Designing a minibinder for a cupin protein

The target is a cupin type-2 domain-containing protein from Patulibacter medicamentivorans.

Target sequence: MEDLPKETTFEGTYQRTGVVSDHALFAFAWVDAGFGADWAEDEPFPNMHSHEHDQLMVQIRGEQEMVVGDEQISLRAGEVLYIPSRVLHGGRPVGDEPTFLIEAFAPIRTDYLYIAEHQLSVGAPERLSDGSRVDTKSKREAMSQVLSDSGLPSLR

Starting binder: MDYSVSMRFNPKDGFFLLSIDPPPGDSDDSPDDELRREIIVAVAAIPAAVAIMSLRRSNDDDDWEQLRRRIVERVRALIEAVEELLDEAS

Co-folded model of the target and the binder:
């Protein structure tokens, strides 16, 4: 896990790396303590969202406060949460320690493929013709073109 | 060692929560024992993930109680096997 490249989301406080199979994407996620601590207590979490993919969250270390649908859930170490397609959800870590969890998405979450670029033979090249590495934005743009040519949904 | 495995279901939105007790970090265990439990949770979650994704693809006819029993049984069996391997290695 720690040998895999990590991609940062949400201002560098939520890091992911992952692997992909033919039918699913697996993510390993580290979330710093204090992410979301300044959110208003009487408002929906700013990161509430939904997607077409089924999602599993396997909480290994730490605890997260989750909202799934309209239910508030404490997701503690030793718990596995299944979130069906199109169910709204959001969350933040609680406590003083960084959290670690494993996530699975099925079918493949194409907008997350960039976290698994280390294993993909299709999509953006890792290096330009001069040997330099392709930046993340260029990789996403190139991957969108490959997916569009293959009939898969755009990464955008 | 005696793990309790349970699962609850939200019928409105269809989500569920699987719990393996005792959780990592919830006891007076040494750091090595805590790491052991984290490994068990990580490994035991794999069959739950596979079972859930397989059932979502194969058939919507299974009821919630059949799904719950299958997952809990597989998780418990894997926990027991992993515990045996870890005991032999120590």
């Amino acid at each position: 896990m720690e040998d895999l490249p990590k991609e940062t989301t949400f201002e560098g406080t939520y890091q992911r790396t992952g692997v992909v199979s033919d039918h699913a994407l697996f993510a390993f996620a580290w979330v710093d303590a204090g992410f979301g601590a300044d959110w208003a207590e009487d408002e929906p979490f700013p990161n509430m969202h939904s997607h077409e993919h089924d999602q599993l969250m396997v909480q290994i270390r730490g605890e997260q406060e989750m909202v799934v649908g309209d239910e508030q859930i404490s997701l503690r170490a030793g718990e596995v949460l299944y979130i069906p397609s199109r169910v709204l959800h959001g969350g933040r870590p609680v406590g003083d320690e960084p959290t670690f969890l494993i996530e699975a998405f099925a079918p493949i979450r194409t907008d997350y493929l960039y976290i698994a670029e280390h294993q993909l033979s299709v999509g953006a090249p890792e290096r330009l013709s001069d040997g330099s590495r392709v930046d993340t934005k260029s990789k996403r743009e190139a991957m969108s073109q490959v997916l569009s040519d293959s009939g898969l949904p755009s990464l955008r | 060692m005696d793990y309790s495995v349970s699962m609850r279901f939200n019928p409105k939105d269809g989500f569920f929560l699987l719990s393996i007790d005792p959780p990592p970090g919830d006891s007076d265990d040494s750091p090595d024992d805590e790491l052991r439990r984290e490994i068990i949770v990580a490994v035991a979650a794999i069959p739950a993930a596979v079972a859930i994704m397989s059932l979502r693809r194969s058939n919507d006819d299974d009821d919630w109680e059949q799904l719950r029993r299958r997952i809990v049984e597989r998780v418990r069996a894997l926990i027991e096997a992993v515990e045996e391997l870890l005991d032999e290695a120590s």

All structures and binding outcomes here are computed predictions, not measurements.

1. Does mutating tryptophan 64 to tyrosine compromise binding relative to the starting design, our first baseline? Trp64 sits in the binder's second helix, without steady target contact. Prediction: No, it roughly matches the baseline and is not kept. Tyrosine makes no steady contact either, which probably explains the tie.

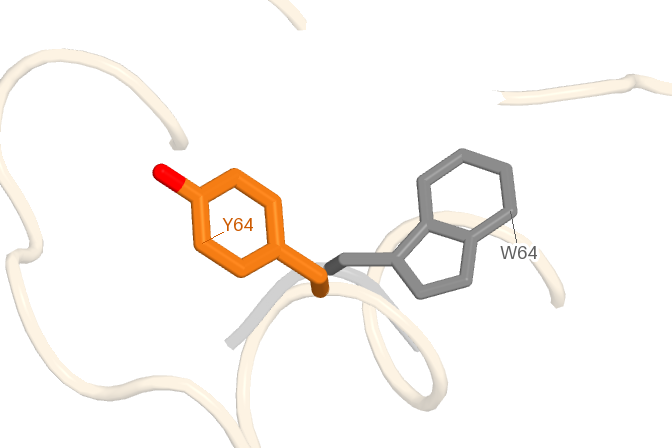
Tryptophan 64 to tyrosine, with the old side chain gray and the new one orange; target residues, blue in close-ups, are too distant to appear. Each close-up shows one of several predicted models, with close polar atoms joined by dashes; only those that persist from model to model count as bonds in the text.

2. What do proline 23 to lysine, arginine 56 to alanine and tryptophan 64 to tyrosine do together? In the binder's loops, Pro23 grazes target Ala77, while Arg56 lies against target Tyr82 and hydrogen-bonds to it. Prediction: They leave binding about unchanged, and the baseline stays. Lys23 loses its contact and Ala56 keeps only the packing, suggesting that the hydrogen bond is dispensable.

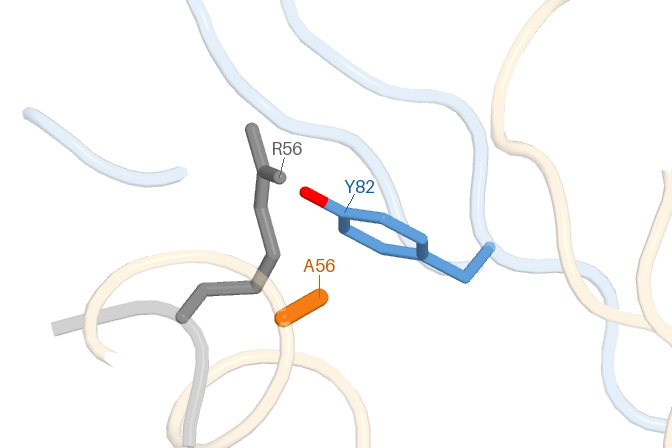
Arginine 56 to alanine beside target Tyr82, with the old binder overlaid on the new pose.

3. Is a mutant combining phenylalanine 16 to valine, leucine 17 to tyrosine and arginine 57 to lysine worse at binding? On the binder's second strand, Phe16 meets target Tyr82 through packing and a backbone hydrogen bond, and Leu17 touches target Glu79 and Leu81. Loop residue Arg57 brushes target Ala106. Prediction: Yes, it is far worse, with no reliable bound arrangement. Disturbed strand pairing is plausible, though no single mutation can be blamed.

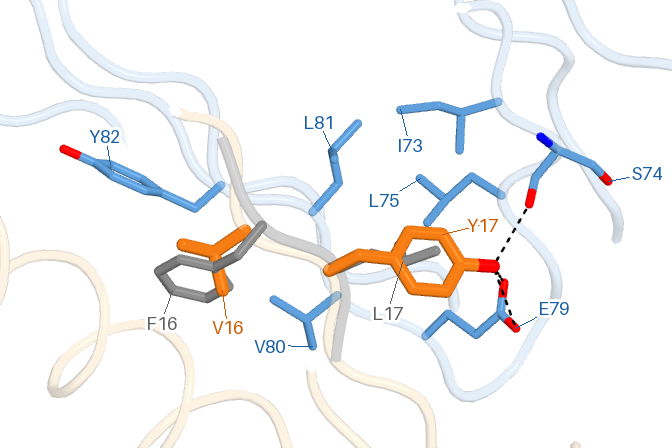
Leucine 17 to tyrosine and phenylalanine 16 to valine, near target Glu79, Leu81 and Tyr82.

4. Does isoleucine 40 to arginine compromise binding? Ile40, in the binder's first helix, has no lasting contact with the target. Prediction: No, it is an improvement and becomes the baseline. Arg40 has no steady target partner either, so the contacts do not explain the gain.

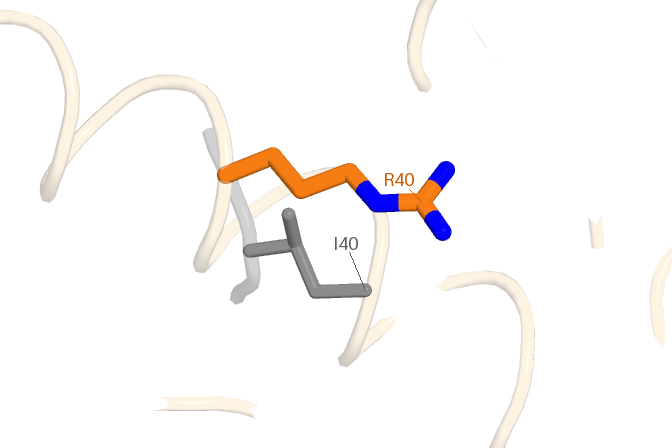
Isoleucine 40 to arginine, with no target residue close enough to draw.

5. What does phenylalanine 15 to alanine do to binding? This second-strand ring rests against target Val68, Glu71 and Ile73. Prediction: It leaves binding essentially unchanged and is not carried forward. Ala15 touches target Pro84, and binder Leu17 picks up target Ile73, perhaps compensating for the missing ring.

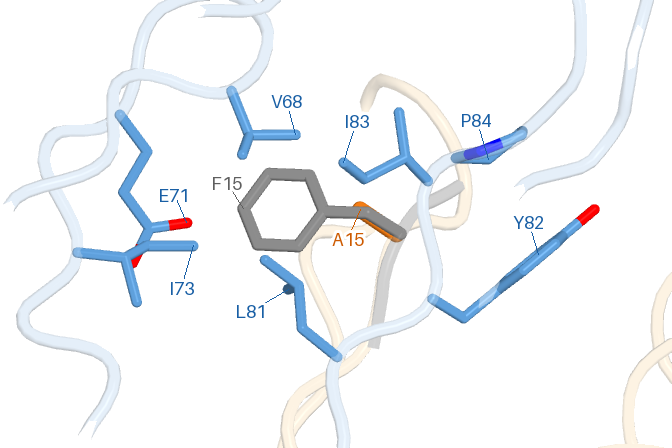
Phenylalanine 15 to alanine among target Val68, Glu71, Ile73 and Pro84.

6. Is binding worse with asparagine 10 to leucine, alanine 45 to glutamine and arginine 57 to leucine? The binder's first-strand Asn10 hydrogen-bonds to target Glu71, its first-helix Ala45 sits against target Val58, and its Arg57 now has no steady partner. Prediction: Yes, it is far worse, and the binder cannot be placed with confidence. Leucine's side chain cannot hydrogen-bond, and glutamine may crowd a hydrophobic patch, but these effects cannot be separated.

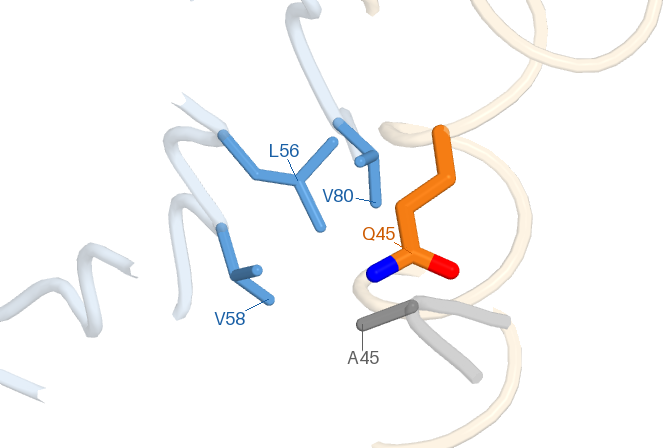
Alanine 45 to glutamine, overlaid on the earlier pose near target Leu56, Val58 and Val80.

7. Do aspartate 13 to threonine, aspartate 21 to threonine and alanine 45 to isoleucine compromise binding? Binder loop residue Asp13 touches target Val87 near the target's like-charged Asp70. Second-strand Asp21 lacks steady contact, and Ala45 meets target Val58. Prediction: Yes, severely. Thr13 retains Val87 and Ile45 additionally reaches target Ile102, but binder Pro24 leaves target Ala77. Extra bulk at 45 may alter the fit, although either threonine could also matter.

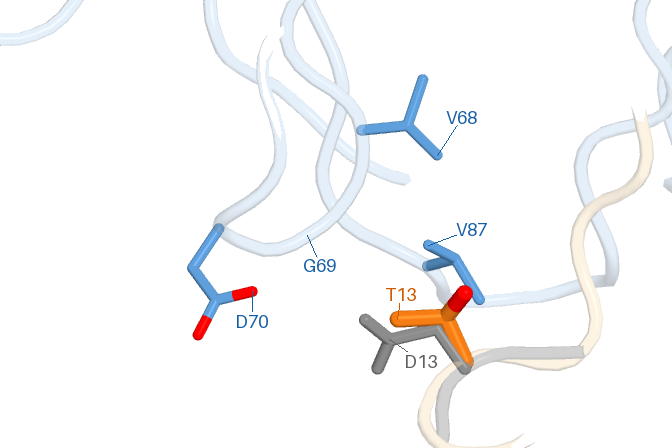
Aspartate 13 to threonine near target Asp70 and Val87.

8. What does isoleucine 20 to serine do to binding? Ile20, on the binder's second strand, shares a backbone hydrogen bond with target Gly78. Prediction: It greatly impairs binding, leaving no convincing complex. Serine has the same backbone groups, so a hydrophobic side chain is probably needed to hold the strand in position.

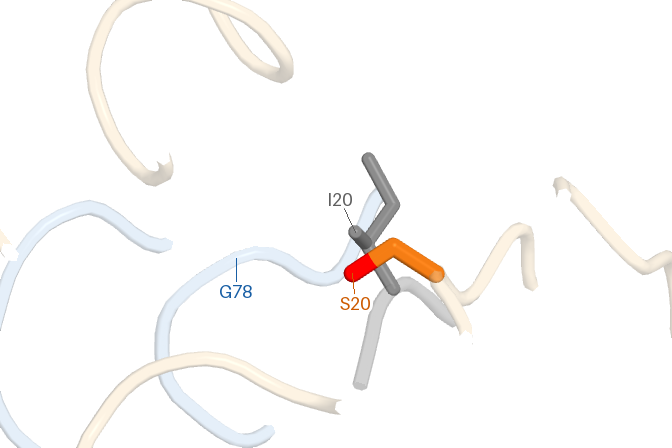
Isoleucine 20 to serine beside target Gly78.

9. Is the mutant with isoleucine 20 to valine, alanine 45 to leucine and arginine 57 to glutamine worse than the baseline? Binder Ile20 and Ala45 meet target Gly78 and Val58, respectively, while Arg57 has no regular partner. Prediction: Yes, it is worse. Val20 preserves the backbone bond, and Leu45 adds contact with target Leu56. Crowding at 45 is again a suspect, but is not isolated.

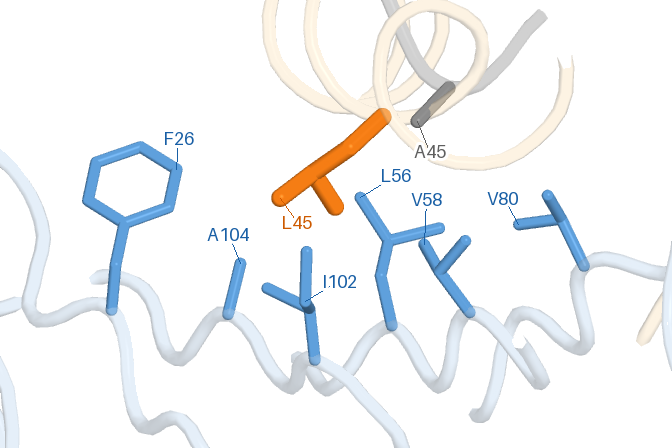
Alanine 45 to leucine near target Leu56, Val58, Val80 and Ile102.

10. Do phenylalanine 15 to arginine, aspartate 62 to glutamate and tryptophan 64 to tyrosine compromise binding? Binder Phe15 touches target Val68, Glu71 and Ile73; the other two sit in the second helix without steady contact. Prediction: No, they improve it, and all three join the baseline. Arg15 forms a salt bridge with target Glu71, hydrogen-bonds to the backbone of target Val68, and lies against that residue and target Pro84. Binder Asp13 and Phe16 gain contacts with target Pro84 and Leu56, respectively. A positive charge plausibly suits this acidic region, though this mutant alone cannot assign credit.

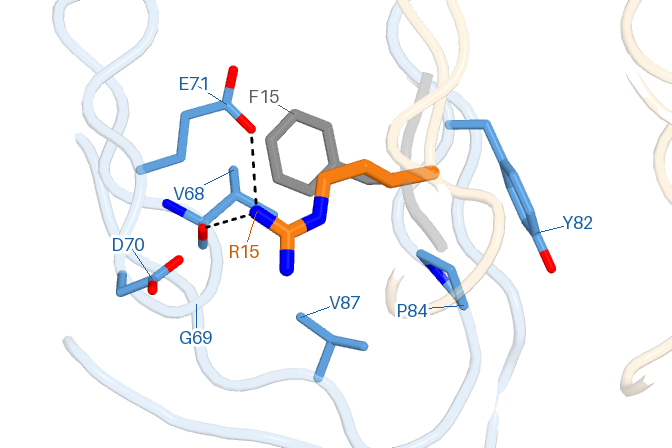
Phenylalanine 15 to arginine near target Val68, Asp70, Glu71 and Pro84.

11. What does proline 24 to threonine do to binding? This binder loop residue leans on target Ala77. Prediction: It impairs binding severely. Thr24 makes no stable contact, suggesting that proline's rigid ring both supplies packing and shapes the loop.

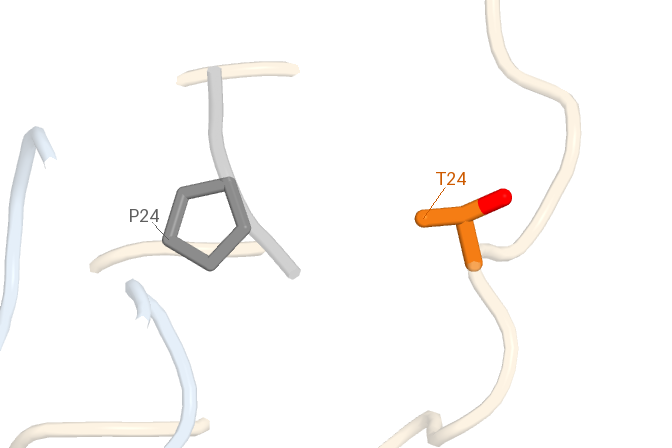
Proline 24 to threonine, with the old binder overlaid on the new pose and no target residue near enough to show.

12. Is the arginine 15 to alanine mutant worse at binding? Binder Arg15 engages target Val68, Glu71 and Pro84. Prediction: Yes, it is worse. Ala15 keeps only Pro84, which binder Asp13 no longer touches. Since alanine earlier matched phenylalanine, arginine's salt bridge and hydrogen bond likely contributed to the gain in mutant 10.

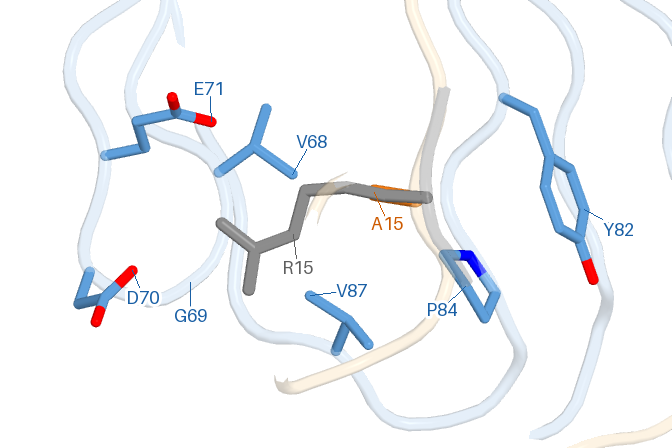
Arginine 15 to alanine near target Val68, Glu71 and Pro84.

13. Does isoleucine 20 to valine alone compromise binding? Binder Ile20 still pairs with the backbone of target Gly78. Prediction: No, it roughly matches the baseline, which stays. The bond persists, and valine, branched and hydrophobic unlike serine, probably supports the strand much as isoleucine does. This points toward the other mutations as the problem in mutant 9.

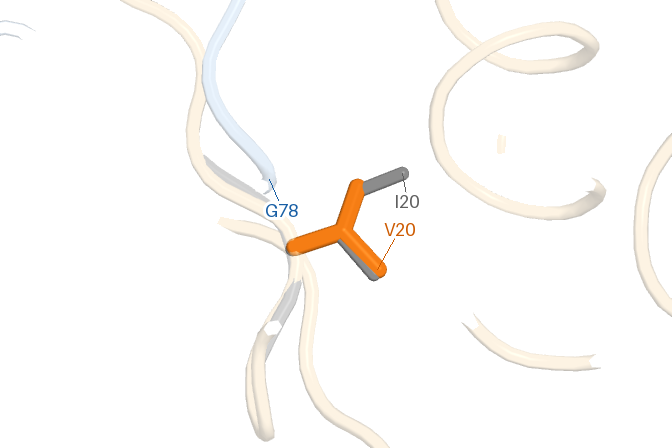
Isoleucine 20 to valine beside target Gly78.

14. What does asparagine 10 to arginine do to binding? Binder Asn10 offers a hydrogen bond to target Glu71. Prediction: It impairs binding. Arg10 forms salt bridges with target Asp70 and Glu71, but binder Asp13 loses target Pro84 and Val87. The longer side chain may displace the neighboring loop, costing more than the charge pairs return.

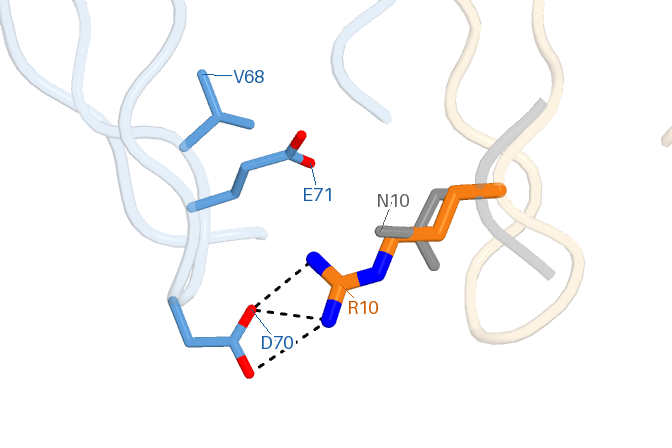
Asparagine 10 to arginine near target Val68, Asp70 and Glu71.

15. Is binding worse with alanine 51 to valine, arginine 56 to isoleucine and leucine 67 to arginine? These lie in the binder's first helix, a loop and the second helix, respectively, and none has steady target contact in this baseline. Prediction: Yes, it is far worse. Ile56 touches target Tyr82, but the binder shifts, gaining first-helix contacts while its Asp13, Phe16 and Pro24 lose target Pro84, Leu56 and Ala77, respectively. That trade may explain the loss, but the responsible mutation is unclear.

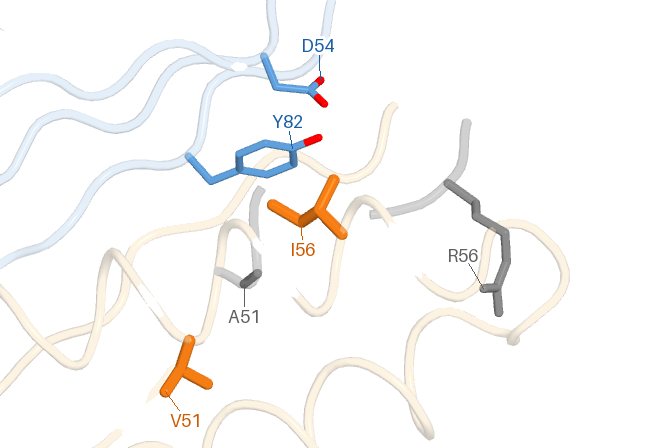
Arginine 56 to isoleucine and alanine 51 to valine near target Asp54 and Tyr82, with the old binder overlaid on the new pose.

The best design is mutant 10, predicted to bind far better than the start. It carries phenylalanine 15 to arginine, isoleucine 40 to arginine, aspartate 62 to glutamate and tryptophan 64 to tyrosine.

Final binder: MDYSVSMRFNPKDGRFLLSIDPPPGDSDDSPDDELRREIRVAVAAIPAAVAIMSLRRSNDDEDYEQLRRRIVERVRALIEAVEELLDEAS

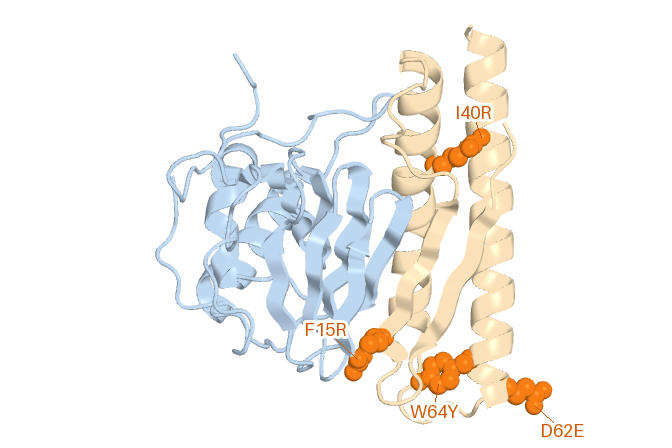
The final complex, with the target pale blue, the binder pale orange and the mutated side chains as orange spheres.

The predictions favor a binder strand whose residues 16, 18 and 20 pair with the backbone of target Tyr82, Val80 and Gly78. The best design keeps hydrophobic Phe16 and Leu17 there, and either isoleucine or valine suits position 20. At the target's acidic Asp70 and Glu71, it presents Arg8, Asn10, Lys12 and Arg15, with arginine preferred over alanine at 15. Binder Pro24 rests on target Ala77, binder Glu38 pairs with target Arg61, and binder Val41 and Ala45 cover target Ile60 and Val58. Binder Arg40 is also favored, for reasons the contacts do not reveal.

The predictions argue against serine at binder position 20, threonine at 24 and arginine at 10. Keeping 45 small looks prudent, although larger residues appear there only alongside other mutations. Added salt bridges or packing seem a poor bargain when they cost the binder its loop contacts at either end of the paired strand.